# Antibody substitutions against a Pseudomonas FxLYD domain-containing protein

The only tryptophan in the target, an FxLYD domain-containing protein from Pseudomonas, lies among β-strands rich in valine, serine, threonine and glycine. The binder is an antibody Fv. All structures here are predictions, and each change in binding is a computational estimate drawn from them, not a measurement.

Target sequence: MRKIVALAAMLLSSVVMADDRLSITDLRVVNVDGNSTVQGYARNETDASFGTTTIVFKVYDGAGNMVGNAVASGVGLGPGESWKFSAVSGQDFKTAKVTSVQIF

Starting design: VH: QVQLVQSGAEVKKPGSSVKVSCKASGGTFDKSTTNWVRQAPGQGLEWMGGIIHIYDVPNYAQKFQGRVTITADKSTSTAYMELSSLRSEDTAVYYCARQNNPGLALFWGFDVWGQGTTVTVSS VL: QSVLTQPPSASGTPGQRVTISCSGSSSDSDLDGVNWYQQLPGTAPKLLIYDNNKRPSGVPDRFSGSKSGTSASLAISGLQSEDEADYYCAALNSSYLRWVFGGGIKLTVL

Here is the predicted structure of the unmutated complex.
């Protein structure tokens, strides 16, 4: 892989654009209060405030099996503002992928 | 119109568990969240947790983490709350309440409430 | 854990406008999506206001909600004897998707 392509791929892979209005970065799975949790940053890429922003993830165990969903939701995300989100799930999991963004 | 009907009153001994049911009729179960709120005698309302039905995602108040389990059965439109290791201070009326959340707008209010289930924990 | 503080009681006379407050602690800046509930004696709560200032269908417009910073208010104009009840605020901590209720306020109509 070329050096420039690898760097650009790493930059692109750190940003999730499930909806053009919202960019999602720094996705990680952490343990909060004994529960697997998806954390990351979501930035409002528009000039308008969002009333409600909801992010849905599919979550997977260590063998790569889909074991459930995780959900984060927040209010009052202003233009250009970043939200440090925590998505909750009823499952233990190792990885997560964004599947839906809902903005109102 | 949406209605929530809860299971009947329970008398329990300390250290046991209770499981309260909440059957929904009318409306769309998958476009809602069921929340559980309790009220001890002469006390205020206390949120215990809820479950987002479309994704089967439960969430719990920090106080009840590890003692409460909230589940649902979509085929019967029924949600359940189980509270374990009961103590006398768990004596309360337990309500289920629907949060209508079209488009996953999770900040909408609890617009339909069950009748309440009295749980008495006595030695 | 997040805490919402309400005064324990308030009173008014028929026809008055009363305002009931609800405030978060300084450590709980995530006071969002404020709801207000009315509870008549021996009954389940009833939703009056959601998402800070929105009324569900069937709630009279003499009930209004507002939010400023860590404080929220419910205003009841044209106070009626039927408004004698307990009133609760609730808010969502969006960082954890956890609802918190205020301690409640008993409104007496004199």

Numbering is sequential along each chain. Binder residues are marked VH or VL, and all others belong to the target. Initially, CDR-H2 covers Val56, Asn69, Val71 and Val88 to Gly90, CDR-H3 lies over Thr52, Thr54 and their neighbours, and CDR-L3 reaches Val32, Asp33 and Ser73.

## CDR-H2 and the light-chain loops

Trial 1 combines VH V57L with VL D32Y, and predicted affinity decreases. VH Val57 rests against Asn69, Val71, Val88 and Ser89, whereas leucine keeps only Asn69 and Ser89, and VH Ile52 also loses Val71. VL Tyr32 packs against Val75, which the aspartate only grazes. The lost hydrophobic contacts may outweigh that gain, but the two effects are not separated.

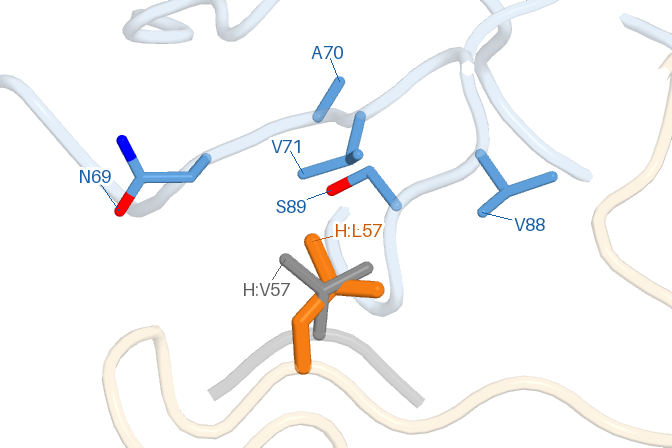
VH V57L beside Asn69, Val71, Val88 and Ser89, with the old side chain gray, the new one orange and target residues blue. Throughout, dashed lines are the polar contacts of just the one model drawn; the text counts only contacts that most of the models share.

Trial 2 makes VL D32N and VL Y96P in the starting design, giving a better predicted binder. VL Asn32 settles against Val75, while VL Pro96 gives up the tyrosine's contact with Val32 and lightly brushes Ser86 and Val88. Nearby, VL Ser94 meets Gly74 and VL Ser95 hydrogen-bonds to the Lys84 backbone, although VL Arg98 loses its salt bridge to Asp33. Proline restricts the backbone and may shape CDR-L3 to fit these strands, but neither substitution can be credited alone. Both are carried forward.

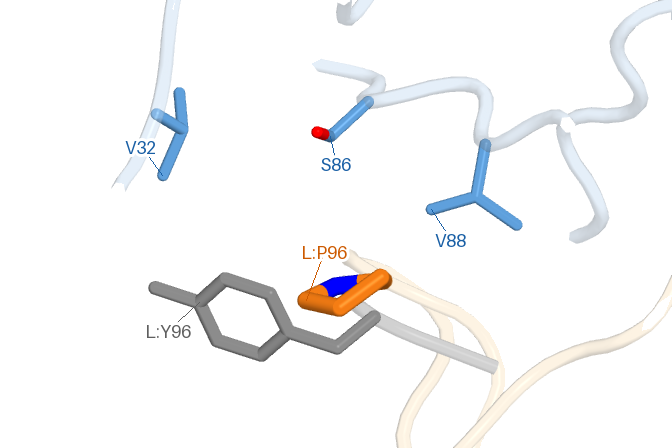
VL Y96P with target residues Val32, Ser86 and Val88.

With VL S94K and VL P96D in trial 3, predicted affinity is lower. The lysine keeps Gly74 and adds Trp83, and the aspartate only skims Val88. VL Ser95 exchanges its bond to Lys84 for one from its own backbone to Ser86, VL Leu97 gains Ala72, and VH Val57 loses Val71. Partly burying two charges, or freeing the loop from proline, may cost more than the new contacts return.

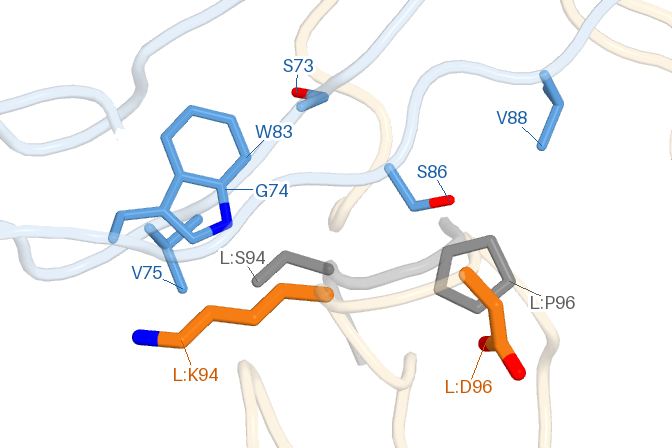
VL S94K and VL P96D near Gly74, Trp83, Ser86 and Val88.

Trial 4, VH Y55F, yields a much poorer predicted binder. In CDR-H2, the tyrosine lies against Val56 and Asn69; phenylalanine keeps both and adds Val71. These contacts do not explain the drop. The missing hydroxyl presumably matters, although no hydrogen bond is identified for it.

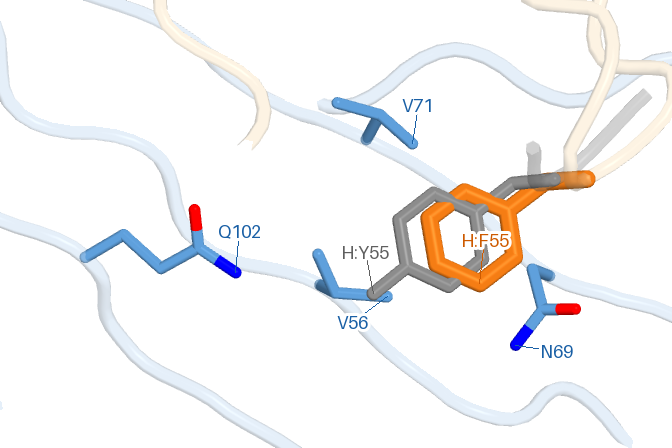
VH Y55F with Val56, Asn69, Val71 and Gln102.

Trial 5 pairs VH P58S with VL S95D, and the design is less likely to bind, by the model. The packing of VH Pro58 against Gly90 gives way to glancing contacts from Val88 to Gly90. VL Asp95 hydrogen-bonds to Ser86 in place of the serine's bond to the Lys84 backbone. Either loss could be responsible.

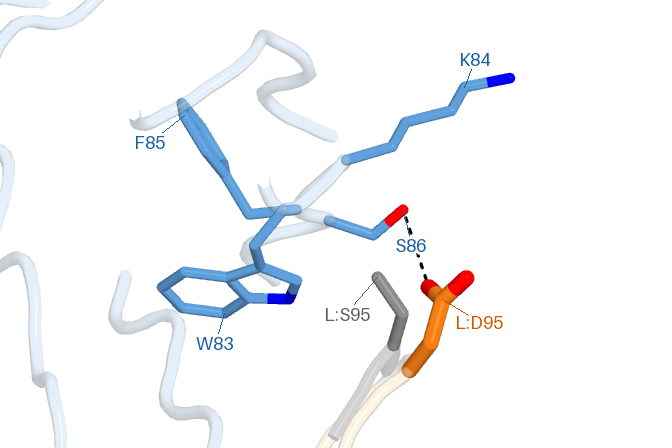
VL S95D alongside the target strand from Trp83 to Ser86.

## CDR-L3 and CDR-L1

In trial 6, VL L97H increases predicted affinity. Leucine contacts Ser73, whereas histidine spans Ser73 and Val71, and VL Pro96 now sits more firmly on Ser86 and Val88. A flat, partly polar ring plausibly suits this mix of hydroxyl and aliphatic side chains. The substitution joins the best design so far.

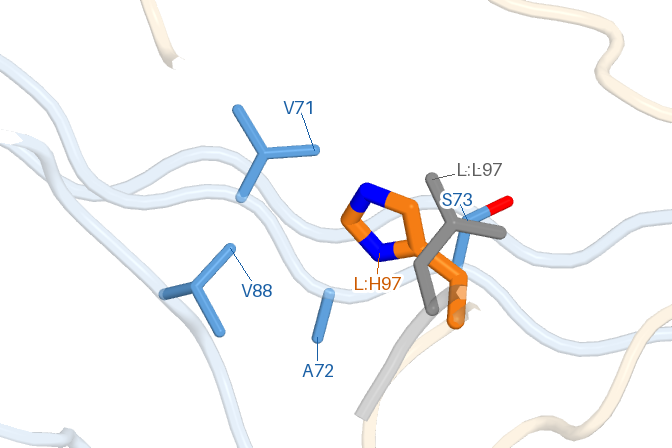
VL L97H with Val71, Ala72, Ser73 and Val88.

Trial 7 introduces VL S95Q, and predicted affinity decreases. In the best design so far, VL Ser95 hydrogen-bonds to both Trp83 and the Lys84 backbone. Glutamine merely leans on Lys84, probably because its polar group sits too far from the loop to reproduce those bonds.

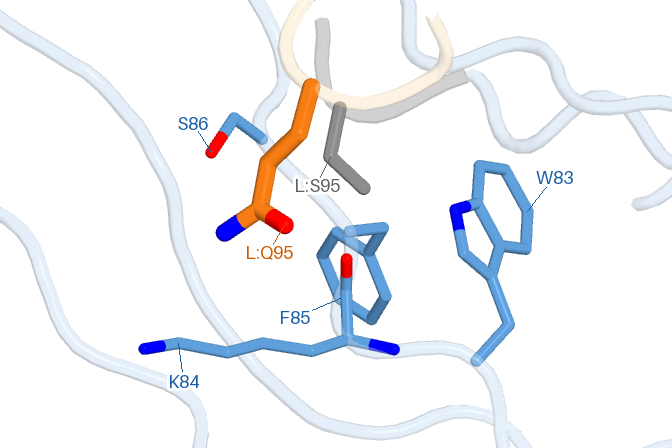
VL S95Q beside Trp83, Lys84, Phe85 and Ser86.

VL D30G, in trial 8, leaves predicted affinity about the same and is not kept. Neither residue makes a lasting target contact from this CDR-L1 position, consistent with a site outside the interface.

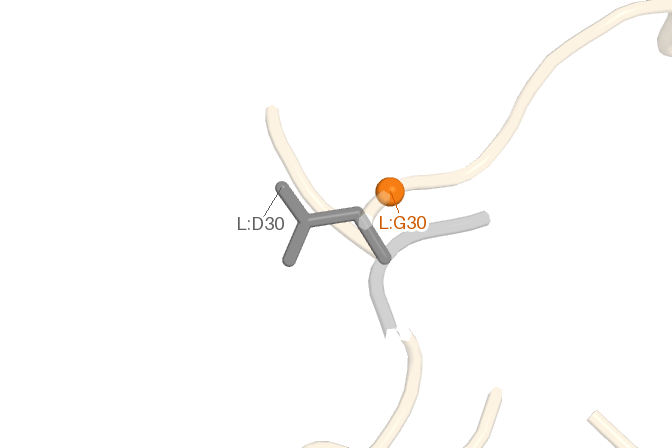
VL D30G, with no target residue near enough to be drawn.

## CDR-H3 and the surface around Thr52 and Thr54

Trial 9, VH L104H, makes the design far less likely to bind, by the model. VH Leu104 packs against Thr54 and Gln102 while its backbone hydrogen-bonds to Thr54. The variant cannot be placed reliably on the target, so its contacts are unknown. Leucine's nonpolar packing may help seat that backbone bond in a way histidine cannot.

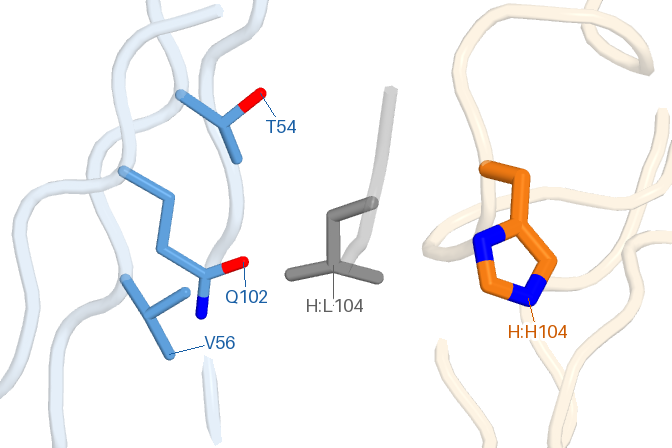
VH L104H laid onto the earlier design's pose, with Thr54, Val56 and Gln102.

After VL L92P in trial 10, predicted affinity is essentially unchanged. Proline in CDR-L3 makes fuller contact with Val75 than leucine does. VH Leu106 gains a backbone hydrogen bond to Thr52 and packing with Thr52 and Gly74, while VH Phe107 loses Thr52. These changes may offset one another, and the leucine stays.

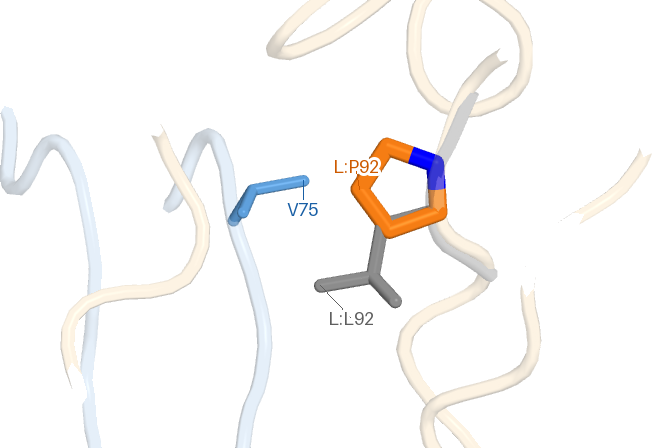
VL L92P next to Val75.

Trial 11 combines VH Y55V and VH F107S, and predicted affinity is much lower. Valine retains Asn69 but no longer reaches Val56, and serine replaces packing against Thr52 with a hydrogen bond. The binder shifts on the target, and VL Ser95 loses its bond to Trp83. Trial 4 makes the missing tyrosine a likely cause, though this pair does not isolate it.

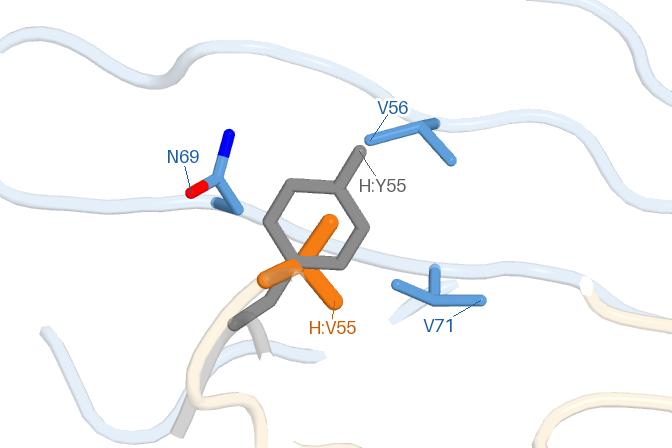
VH Y55V with Val56, Asn69 and Val71.

Trial 12 makes VH F107A alone, producing a better predicted binder. Phenylalanine presses against Thr52, whereas alanine scarcely reaches Thr52 and Val75, so added packing does not explain the gain. Removing a bulky ring may relieve crowding around CDR-H3. The alanine is carried forward.

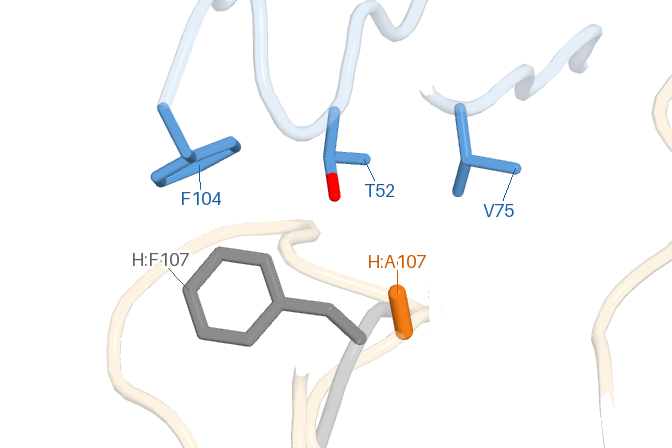
VH F107A with target residues Thr52, Val75 and Phe104.

## CDR-H2 from Val56 to Gly90 of the target

With VH Y55W in trial 13, predicted affinity decreases sharply. Tryptophan touches Val56 and Asn69 just as tyrosine does, leaving the result unexplained by contacts. Taken with phenylalanine and valine, it suggests that the position needs tyrosine's particular size and polar tip.

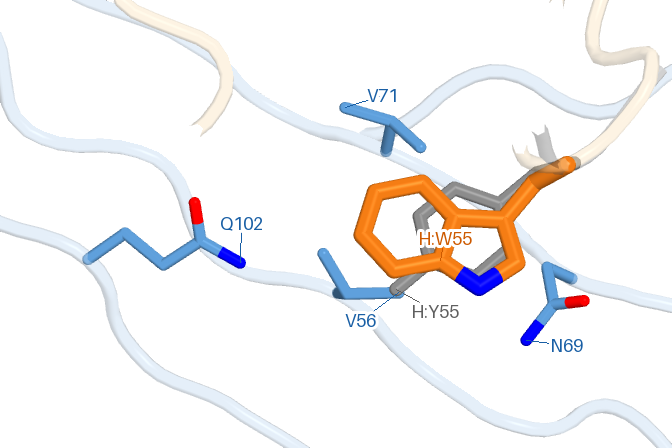
VH Y55W with Val56, Asn69, Val71 and Gln102.

Trial 14, VH P58M with VL N93H, gives a poorer predicted binder. Methionine trades proline's contact with Gly90 for a hydrogen bond between its backbone and that of Ser89, and VH Val57 also gains Ser89. VL His93, like the asparagine, only grazes Ser73. Both trials that remove VH Pro58 lower predicted affinity, hinting that its rigidity or fit matters, but each includes a second substitution.

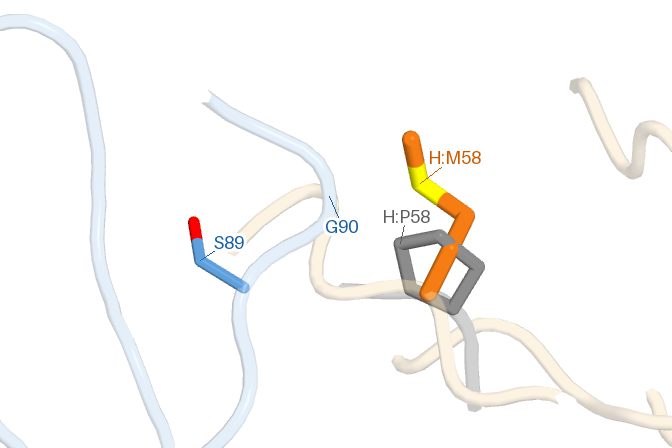
VH P58M beside Ser89 and Gly90.

In trial 15, VH N59Y leaves predicted affinity far lower. Asparagine sits against Val88, which the larger tyrosine hardly contacts. VH Val57 gains Ser89 but loses Asn69, VL Ser95 loses its bond to Trp83, and VL Pro96 loses Ser86. The ring may be too large here, disturbing both chains.

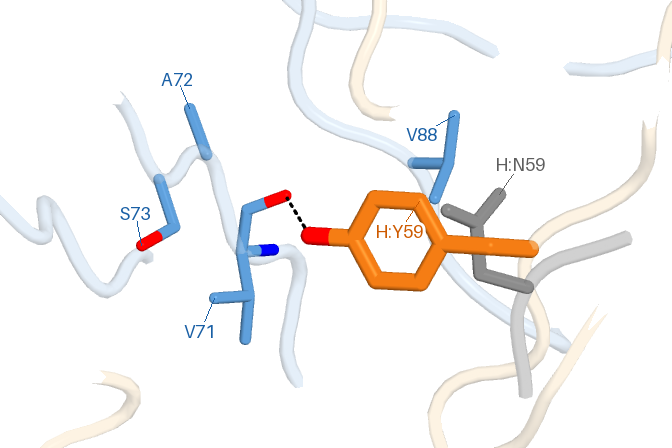
VH N59Y with Val71, Ala72, Ser73 and Val88.

## The whole interface

The best design overall comes from trial 12 and carries VH F107A with VL D32N, Y96P and L97H. Its predicted affinity is far higher than that of the starting design, and its interface is modelled with confidence.

Final design: VH: QVQLVQSGAEVKKPGSSVKVSCKASGGTFDKSTTNWVRQAPGQGLEWMGGIIHIYDVPNYAQKFQGRVTITADKSTSTAYMELSSLRSEDTAVYYCARQNNPGLALAWGFDVWGQGTTVTVSS VL: QSVLTQPPSASGTPGQRVTISCSGSSSDSDLNGVNWYQQLPGTAPKLLIYDNNKRPSGVPDRFSGSKSGTSASLAISGLQSEDEADYYCAALNSSPHRWVFGGGIKLTVL

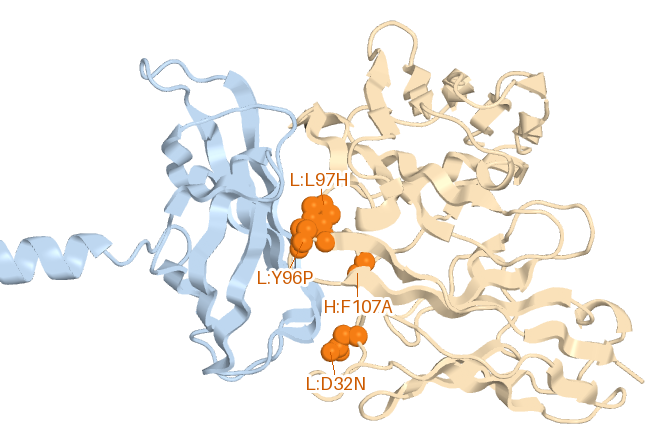
The final complex, with the target pale blue, the binder pale orange and side chains that differ from the start as orange spheres.

In CDR-H2, the predictions favor VH Tyr55 against Val56 and Asn69 and a compact VH Asn59 against Val88. VH Ile52 and VH Val57 cover Val71, and VH Pro58 meets Gly90, though support for the latter two comes only from paired substitutions. In CDR-H3, they favor aliphatic VH Leu104, with its backbone bond to Thr54, and a small alanine at VH 107.

On the light chain, the favored arrangement uses short hydroxyl side chains: VL Ser94 bonds to the Val75 backbone, and VL Ser95 to Trp83 and the Lys84 backbone. VL His97 spans Val71 and Ser73, while the jointly introduced VL Asn32 and VL Pro96 cover Val75 and Gly76, and Ser86 and Val88, respectively. The predictions argue against replacing VH Tyr55, even with another aromatic residue, and against tyrosine at VH 59, histidine at VH 104 and glutamine at VL 95. More tentatively, they disfavor new charges at VL 94 to 96.